# Side-chain substitutions in a minibinder against the protease Prp

The target was the ribosomal processing cysteine protease Prp from Spirochaetales.

Target sequence: MITAVLCRHKDGALASCEVSGHAGFAPKGADIICAAVSTVMRTTVAVLEAESLTEQLIFIDNSEHGRLAFRAAEASSAYTEQMIFAADYLQKGLEIIAAEYPKYLKLRVKTVK

Starting binder sequence: SKKDDKSIEKRLKLLKKFLIVNIKMILKWAASYAFSPDKEKEQEKEKKKKDKKEKKKKEDFENFLKILFIIFRFFMHLEEKLMKKKKE

Structure prediction before any mutation:
């Protein structure tokens, strides 16, 4: 089972997102659920990097040990709209995967300071 | 108003970047899945077992594409709604 935890600030902006575990749907390298979750996470990182937000994002790529995470380095009002959209994309993408494969992905969404 | 139009345009720009990157990631995964040499190493010595395995592999790949296209379609629909608001 993959556990995904998405943390959002009160204004909806992305605070952090961590996915951990293995779906156990198929062997490593052929697990489409892990691939779909990784796609959602890595798309978010790629877009935020293209927006020149690299200093606002800490990305931890340990996917060989079943962990992928990122968090905003600091809360910044200058980038609130981008971070709200990123959190919206992450939440909806993970919800769609969890709805299709509820035995293999669990999503928790939390509001933080 | 001009402020509302600028906010919608900014959201449309972000949405388009997410869609483009999402499609690139889908294509990257499809290429990696289709051309993995490790998947071909199992040899074709067990015809009955090979047929069942190849059917499941095809089904898994189709489900993977369905998931990613559902996500893609959702964000395409969101883009259409934002375009309608911009015209109004």
């Amino acid at each position: 089972m993959i556990t995904a935890v998405l943390c959002r600030h009160k204004d909806g902006a992305l605070a952090s997102c961590e996915v951990s575990g293995h779906a156990g749907f198929a062997p490593k390298g052929a697990d489409i659920i892990c691939a779909a979750v990784s796609t959602v996470m890595r798309t978010t990182v790629a877009v935020l990097e293209a927006e020149s937000l690299t200093e606002q994002l800490i990305f931890i790529d340990n996917s060989e040990h079943g962990r992928l995470a990122f968090r905003a380095a600091e809360a910044s009002s200058a980038y609130t709209e981008q971070m709200i959209f990123a959190a919206d994309y992450l939440q909806k993408g993970l919800e769609i995967i969890a709805a299709e494969y509820p035995k293999y992905l669990k999503l928790r969404v939390k509001t933080v300071k | 108003s001009k402020k509302d139009d600028k906010s919608i345009e900014k959201r449309l720009k972000l949405l388009k970047k997410f869609l483009i990157v999402n499609i690139k990631m889908i294509l990257k995964w499809a290429a990696s899945y289709a051309f993995s040499p490790d998947k071909e190493k199992e040899q074709e010595k067990e015809k009955k077992k090979k047929d069942k395995k190849e059917k499941k592999k095809k089904e898994d790949f189709e489900n993977f594409l369905k998931i990613l296209f559902i996500i893609f379609r959702f964000f395409m629909h969101l883009e259409e709604k934002l375009m309608k608001k911009k015209k109004e």

All structures and changes in binding described here were computed, and none was confirmed by measurement.

## The two binder helices

Trial 1 changed leucine 14 to tyrosine and phenylalanine 18 to serine in the binder's first helix. The starting design had no reliable placement on the target, so the old contacts were unknown. Predicted association was disfavored relative to the start, which remained the working design. The variant could not be placed either, leaving no contacts to explain the loss.

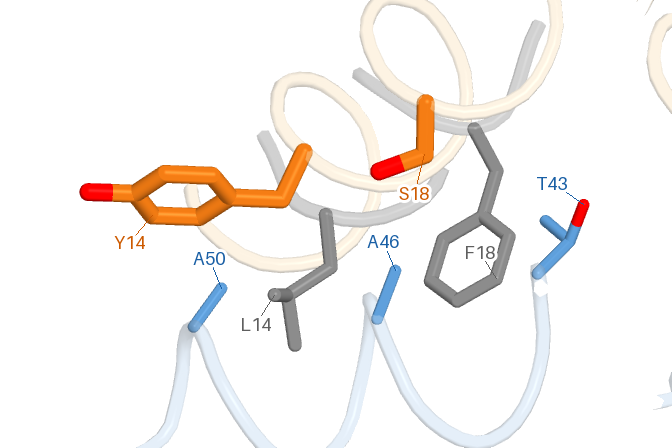
Leucine 14 to tyrosine and phenylalanine 18 to serine, with the old binder overlaid on the new pose, old side chains gray, new ones orange, and target Thr43, Ala46 and Ala50 blue. Each close-up shows one of several predicted models, with close polar atoms joined by dashes; only those that persist from model to model count as bonds in the text.

Trial 2 changed lysine 17 to leucine in the first helix and isoleucine 71 to tyrosine in the second. The computed verdict was an impaired binder. The pose stayed uncertain, and the lost charge could not be separated from the added ring.

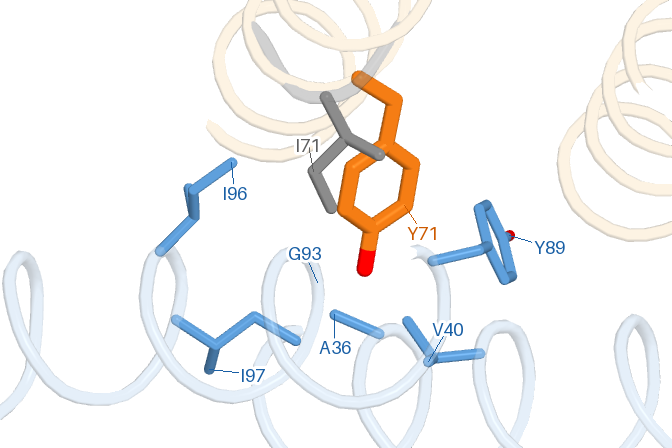
Isoleucine 71 to tyrosine, with target Ala36, Val40 and Tyr89.

Trial 3 changed methionine 25 to leucine and isoleucine 67 to leucine, again one in each helix. The variant showed essentially unchanged predicted binding and was set aside. Both positions stayed hydrophobic, which may explain the tolerance, though no dependable pose emerged.

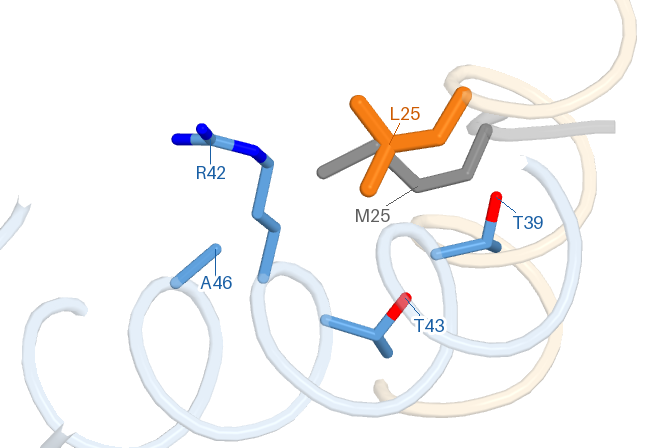
Methionine 25 to leucine, with target Thr39, Arg42 and Thr43.

Trial 4 changed lysine 17 to arginine and phenylalanine 18 to glutamate. The prediction came out unfavorable, with the placement still unresolved. As in trial 1, an aromatic ring had given way to a polar group, but a second substitution again clouded the cause.

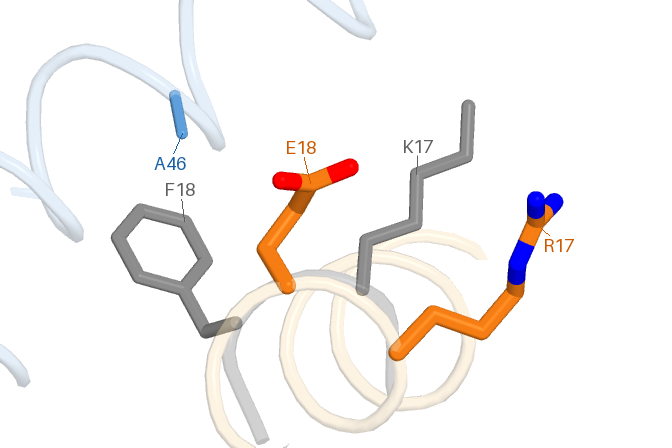
Lysine 17 to arginine and phenylalanine 18 to glutamate near target Ala46, with the old binder overlaid on the new pose.

Trial 5 changed lysine 17 to asparagine and isoleucine 67 to histidine. The modelled effect on binding was detrimental. Without a trustworthy pose, no structural reason could be given.

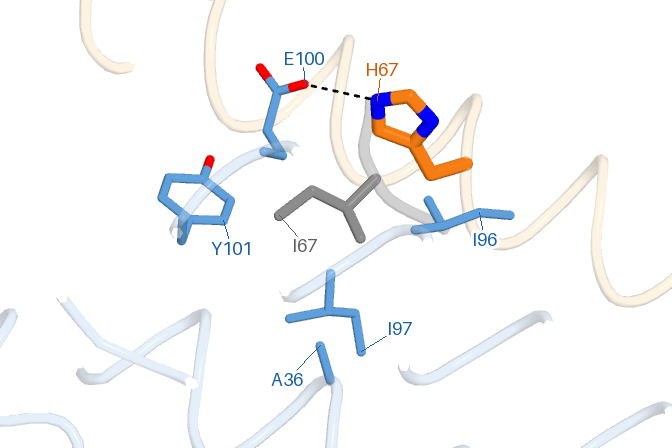
Isoleucine 67 to histidine, with target Ala36, Ile97 and Tyr101.

Trial 6 changed leucine 15 to tyrosine in the first helix. The variant was expected to rank below the working design. Its placement was also uncertain, but this lone substitution suggested that a larger, more polar side chain suited the position poorly.

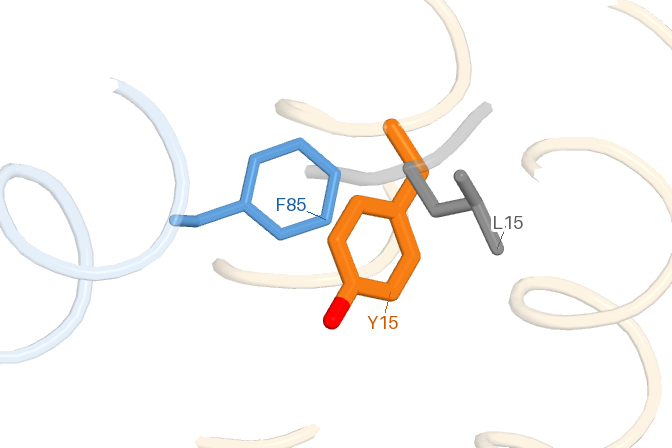
Leucine 15 to tyrosine, with target Phe85.

Trial 7 changed asparagine 22 to glutamine, further along that helix. Predicted association was favored over the start, and this became the working design. The binder now had a credible pose, in which Gln22 lay against target Thr43 and hydrogen-bonded to target Tyr89. The extra methylene probably let the amide reach the tyrosine hydroxyl.

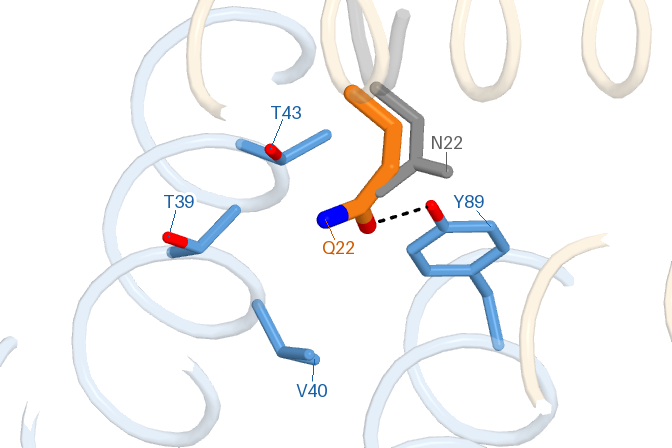
Asparagine 22 to glutamine, with target Thr39, Thr43 and Tyr89.

## Along the target helix from Gln82 to Glu100

Trial 8 changed isoleucine 70 to tryptophan, where the second helix rested on target Ile96 and Glu100. The computed verdict was an equivalent binder, and isoleucine stayed. Trp70 retained only the Ile96 contact, so its large ring apparently found no extra surface to cover.

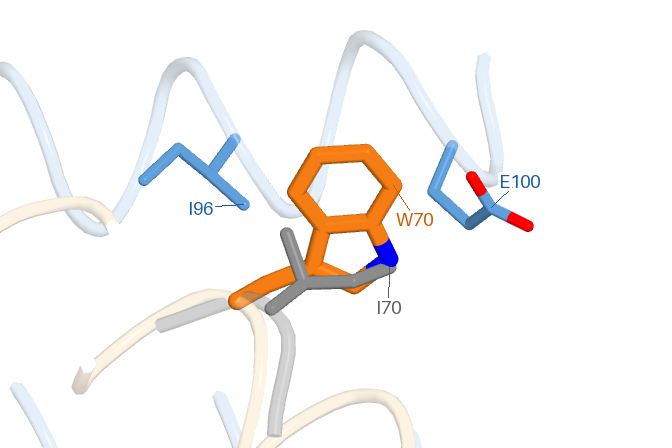
Isoleucine 70 to tryptophan, with target Ile96 and Glu100.

Trial 9 changed leucine 14 to phenylalanine, at a position touching target Gln82 and Phe85. The variant showed poorer predicted binding. Phe14 kept both partners and added target Val47 and Leu53, while binder Lys17 gained a salt bridge to target Glu51. However, binder Gln22 lost its packing against target Thr43, as did binder Trp29 against target Ile32. The bulkier ring may have improved its own surroundings at the expense of the fit further along the helix.

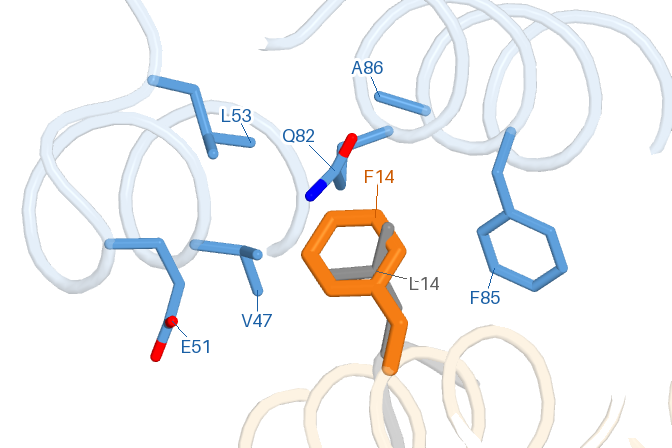
Leucine 14 to phenylalanine, with target Val47, Leu53, Gln82 and Phe85.

Trial 10 changed phenylalanine 18 to isoleucine. The ring had been nestled among target Thr44, Val47, Phe85, Ala86 and Tyr89. The prediction was unfavorable, and the binder could no longer be placed reliably. Hydrophobicity alone seemed insufficient: a shorter, branched side chain probably could not fill this pocket between target helices, a reading consistent with the earlier serine and glutamate variants.

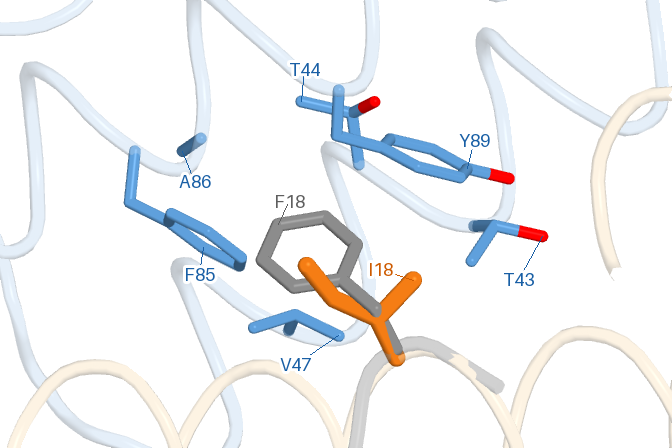
Phenylalanine 18 to isoleucine, with target Val47, Phe85, Ala86 and Tyr89.

Trial 11 changed leucine 14 to histidine and glutamine 22 to serine. The leucine had touched target Gln82 and Phe85, and the glutamine target Thr43 and Tyr89. The modelled effect on binding was strongly detrimental, and the pose became uncertain. Serine was probably too short to preserve the hydrogen bond and histidine a poor substitute for aliphatic packing, though their shares could not be separated.

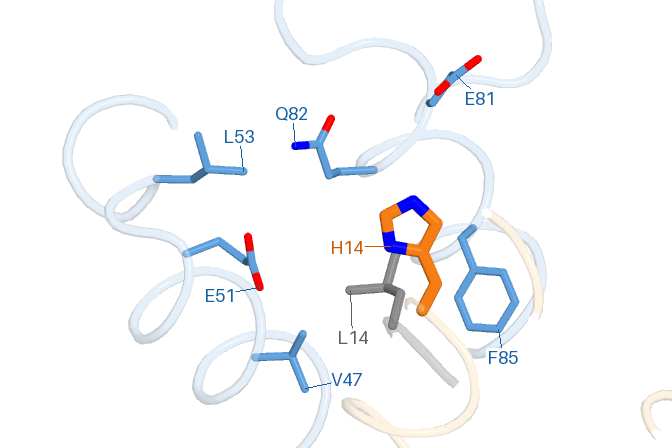
Leucine 14 to histidine, with target Val47, Gln82 and Phe85.

## The edges of the interface

Trial 12 changed tyrosine 33 to asparagine, late in the first helix, where the ring leaned on target Ala30. The variant was expected to rank alongside the working design and was not kept. Asn33 only grazed target Gly29, suggesting that the ring's contact had contributed little.

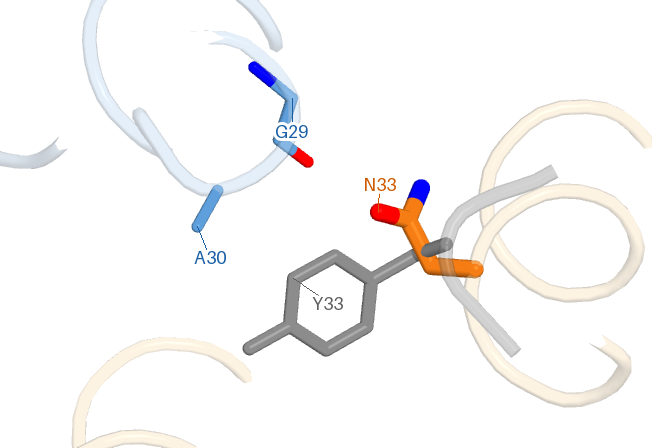
Tyrosine 33 to asparagine, with target Gly29 and Ala30.

Trial 13 changed arginine 11 to asparagine and phenylalanine 74 to tyrosine. The arginine had brushed target Glu81, and the phenylalanine had lain against target Lys92 and Ile96. Predicted association was on par with the working design, which was retained. Asn11 met target Phe85, and Tyr74 kept the old ring's partners, its hydroxyl apparently finding no hydrogen bond to the target.

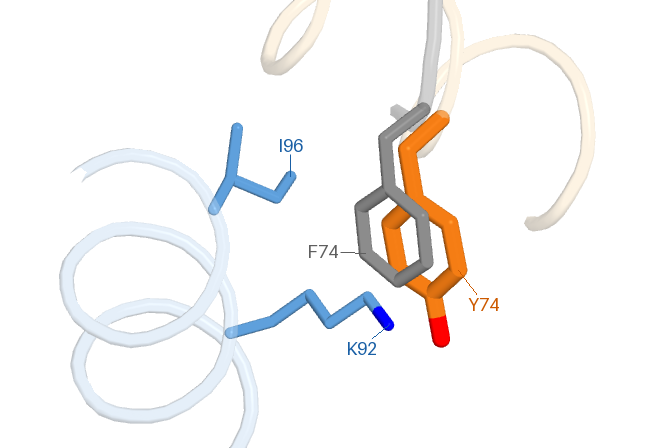
Phenylalanine 74 to tyrosine, with target Lys92 and Ile96.

## Around target Ala36 and Thr39

Trial 14 changed isoleucine 67 to leucine and isoleucine 71 to phenylalanine. Ile67 had contacted target Ala36 and Tyr101, whereas Ile71 scarcely reached target Val40, Ile96 and Ile97. The computed verdict was an improved binder, and both substitutions were carried forward.

Leu67 settled on target Ala35 and Ala36, and Phe71 on Ala36 and Val40. Binder Gln22 gained hydrogen bonds to target Thr43 and to the side chain and backbone of Thr39, although binder Trp29 and Ile70 lost packing. These small target residues plausibly left room for a ring. Leu67 had appeared in a neutral pair and Tyr71 in a losing one, but neither trial isolated its position, so the credit belonged to the combination.

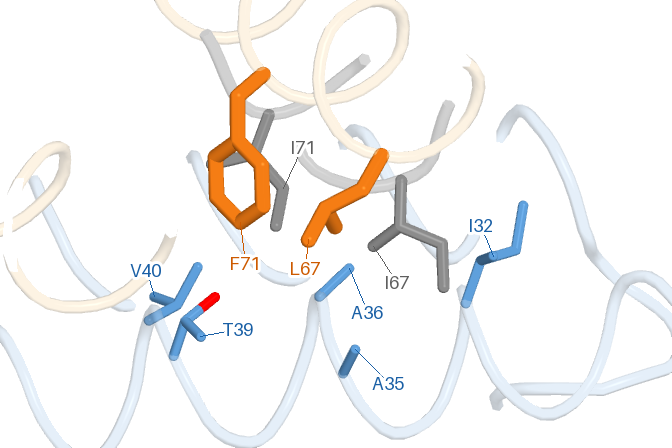
Isoleucine 67 to leucine and isoleucine 71 to phenylalanine near target Ala35, Ala36 and Val40, with the old binder overlaid on the new pose.

Trial 15 changed isoleucine 26 to leucine, where the first helix just skimmed target Thr39. The variant showed poorer predicted binding. Leu26 sat more fully on Thr39, but binder Gln22 lost its hydrogen bond to that residue's backbone and binder Leu67 left target Ala35. Moving the side-chain branch may have disturbed the neighboring fit.

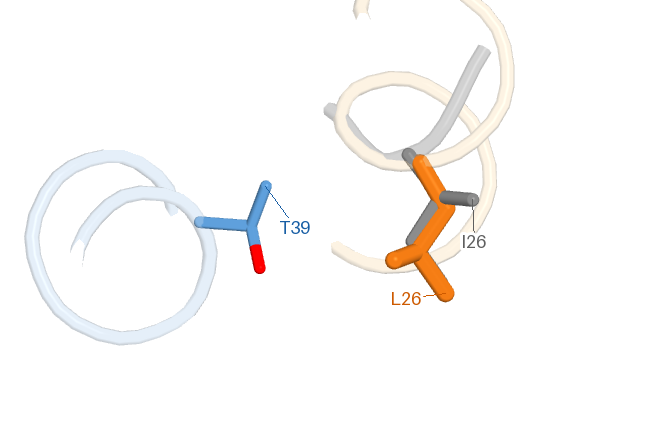
Isoleucine 26 to leucine, with target Thr39.

## Around target Glu81 and Lys92

Trial 16 changed lysine 10 to leucine and phenylalanine 74 to valine. Lys10 had made marginal contact with target Glu81, while Phe74 now covered target Tyr89, Lys92, Gly93 and Ile96. The prediction was favorable, and the pair entered the working design.

Leu10 lay against target Glu81 and Gln82, and Val74 kept the ring's partners except Gly93. Binder Arg73 reached target Ile96, and binder Leu78 target Asp88, perhaps because valine let the helix settle differently, though neither substitution was tested alone. Binder Gln22 lost its bond to the target backbone here too, so that loss was unlikely to explain trial 15 by itself.

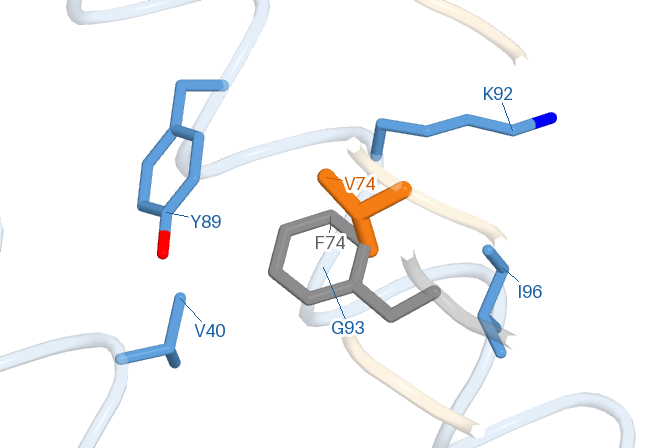
Phenylalanine 74 to valine, with target Tyr89, Lys92 and Ile96.

Trial 17 changed serine 7 to arginine and arginine 11 to methionine. Ser7 had hydrogen-bonded to target Glu81, and Arg11 by now formed a salt bridge with Glu81 and touched target Phe85. The variant was expected to rank above the working design and replaced it. Arg7 took over the salt bridge, while Met11 spread across target Glu81, Gln82 and Phe85. Moving the charge one helical turn probably preserved the ion pair while freeing position 11 for hydrophobic packing.

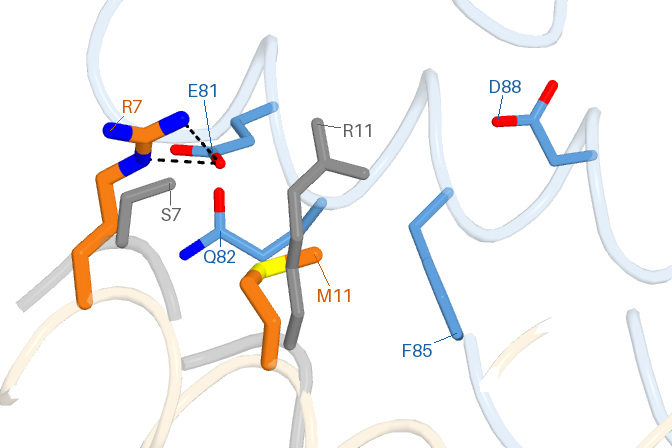
Serine 7 to arginine and arginine 11 to methionine, with target Glu81, Gln82 and Phe85.

## The whole interface

The best design came from trial 17, with a confidently modelled interface and far better predicted binding than the start. Its new residues were Arg7, Leu10, Met11, Gln22, Leu67, Phe71 and Val74.

Final binder sequence: SKKDDKRIELMLKLLKKFLIVQIKMILKWAASYAFSPDKEKEQEKEKKKKDKKEKKKKEDFENFLKLLFIFFRVFMHLEEKLMKKKKE

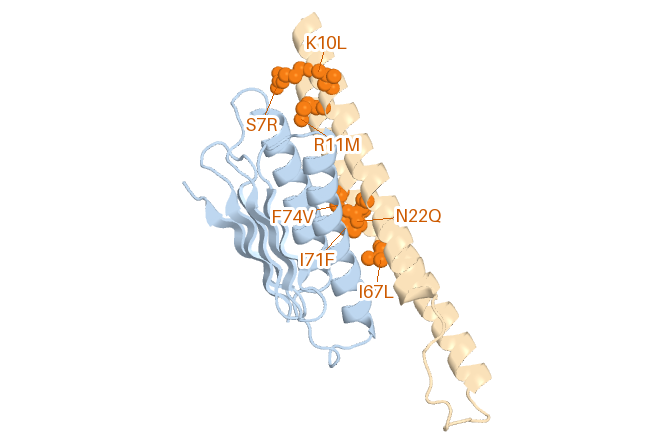
The final complex, with the target pale blue, the binder pale orange and side chains that differ from the start as orange spheres.

On the binder's first helix, the predictions favored phenylalanine at 18 in the pocket lined by target Val47, Phe85, Ala86 and Tyr89, and glutamine at 22, long enough to hydrogen-bond to target Thr39, Thr43 and Tyr89. Single substitutions supported both choices. In pairs, they favored arginine at 7 beside target Glu81 with methionine at 11 over Phe85, leucine at 67 with phenylalanine at 71 around target Ala36, and leucine at 10 with a compact valine at 74.

The predictions argued against removing the ring at 18, shortening the side chain at 22, placing rings at 14 or 15, or exchanging isoleucine for leucine at 26. Extra packing at one position did not guarantee better predicted binding when contacts elsewhere gave way.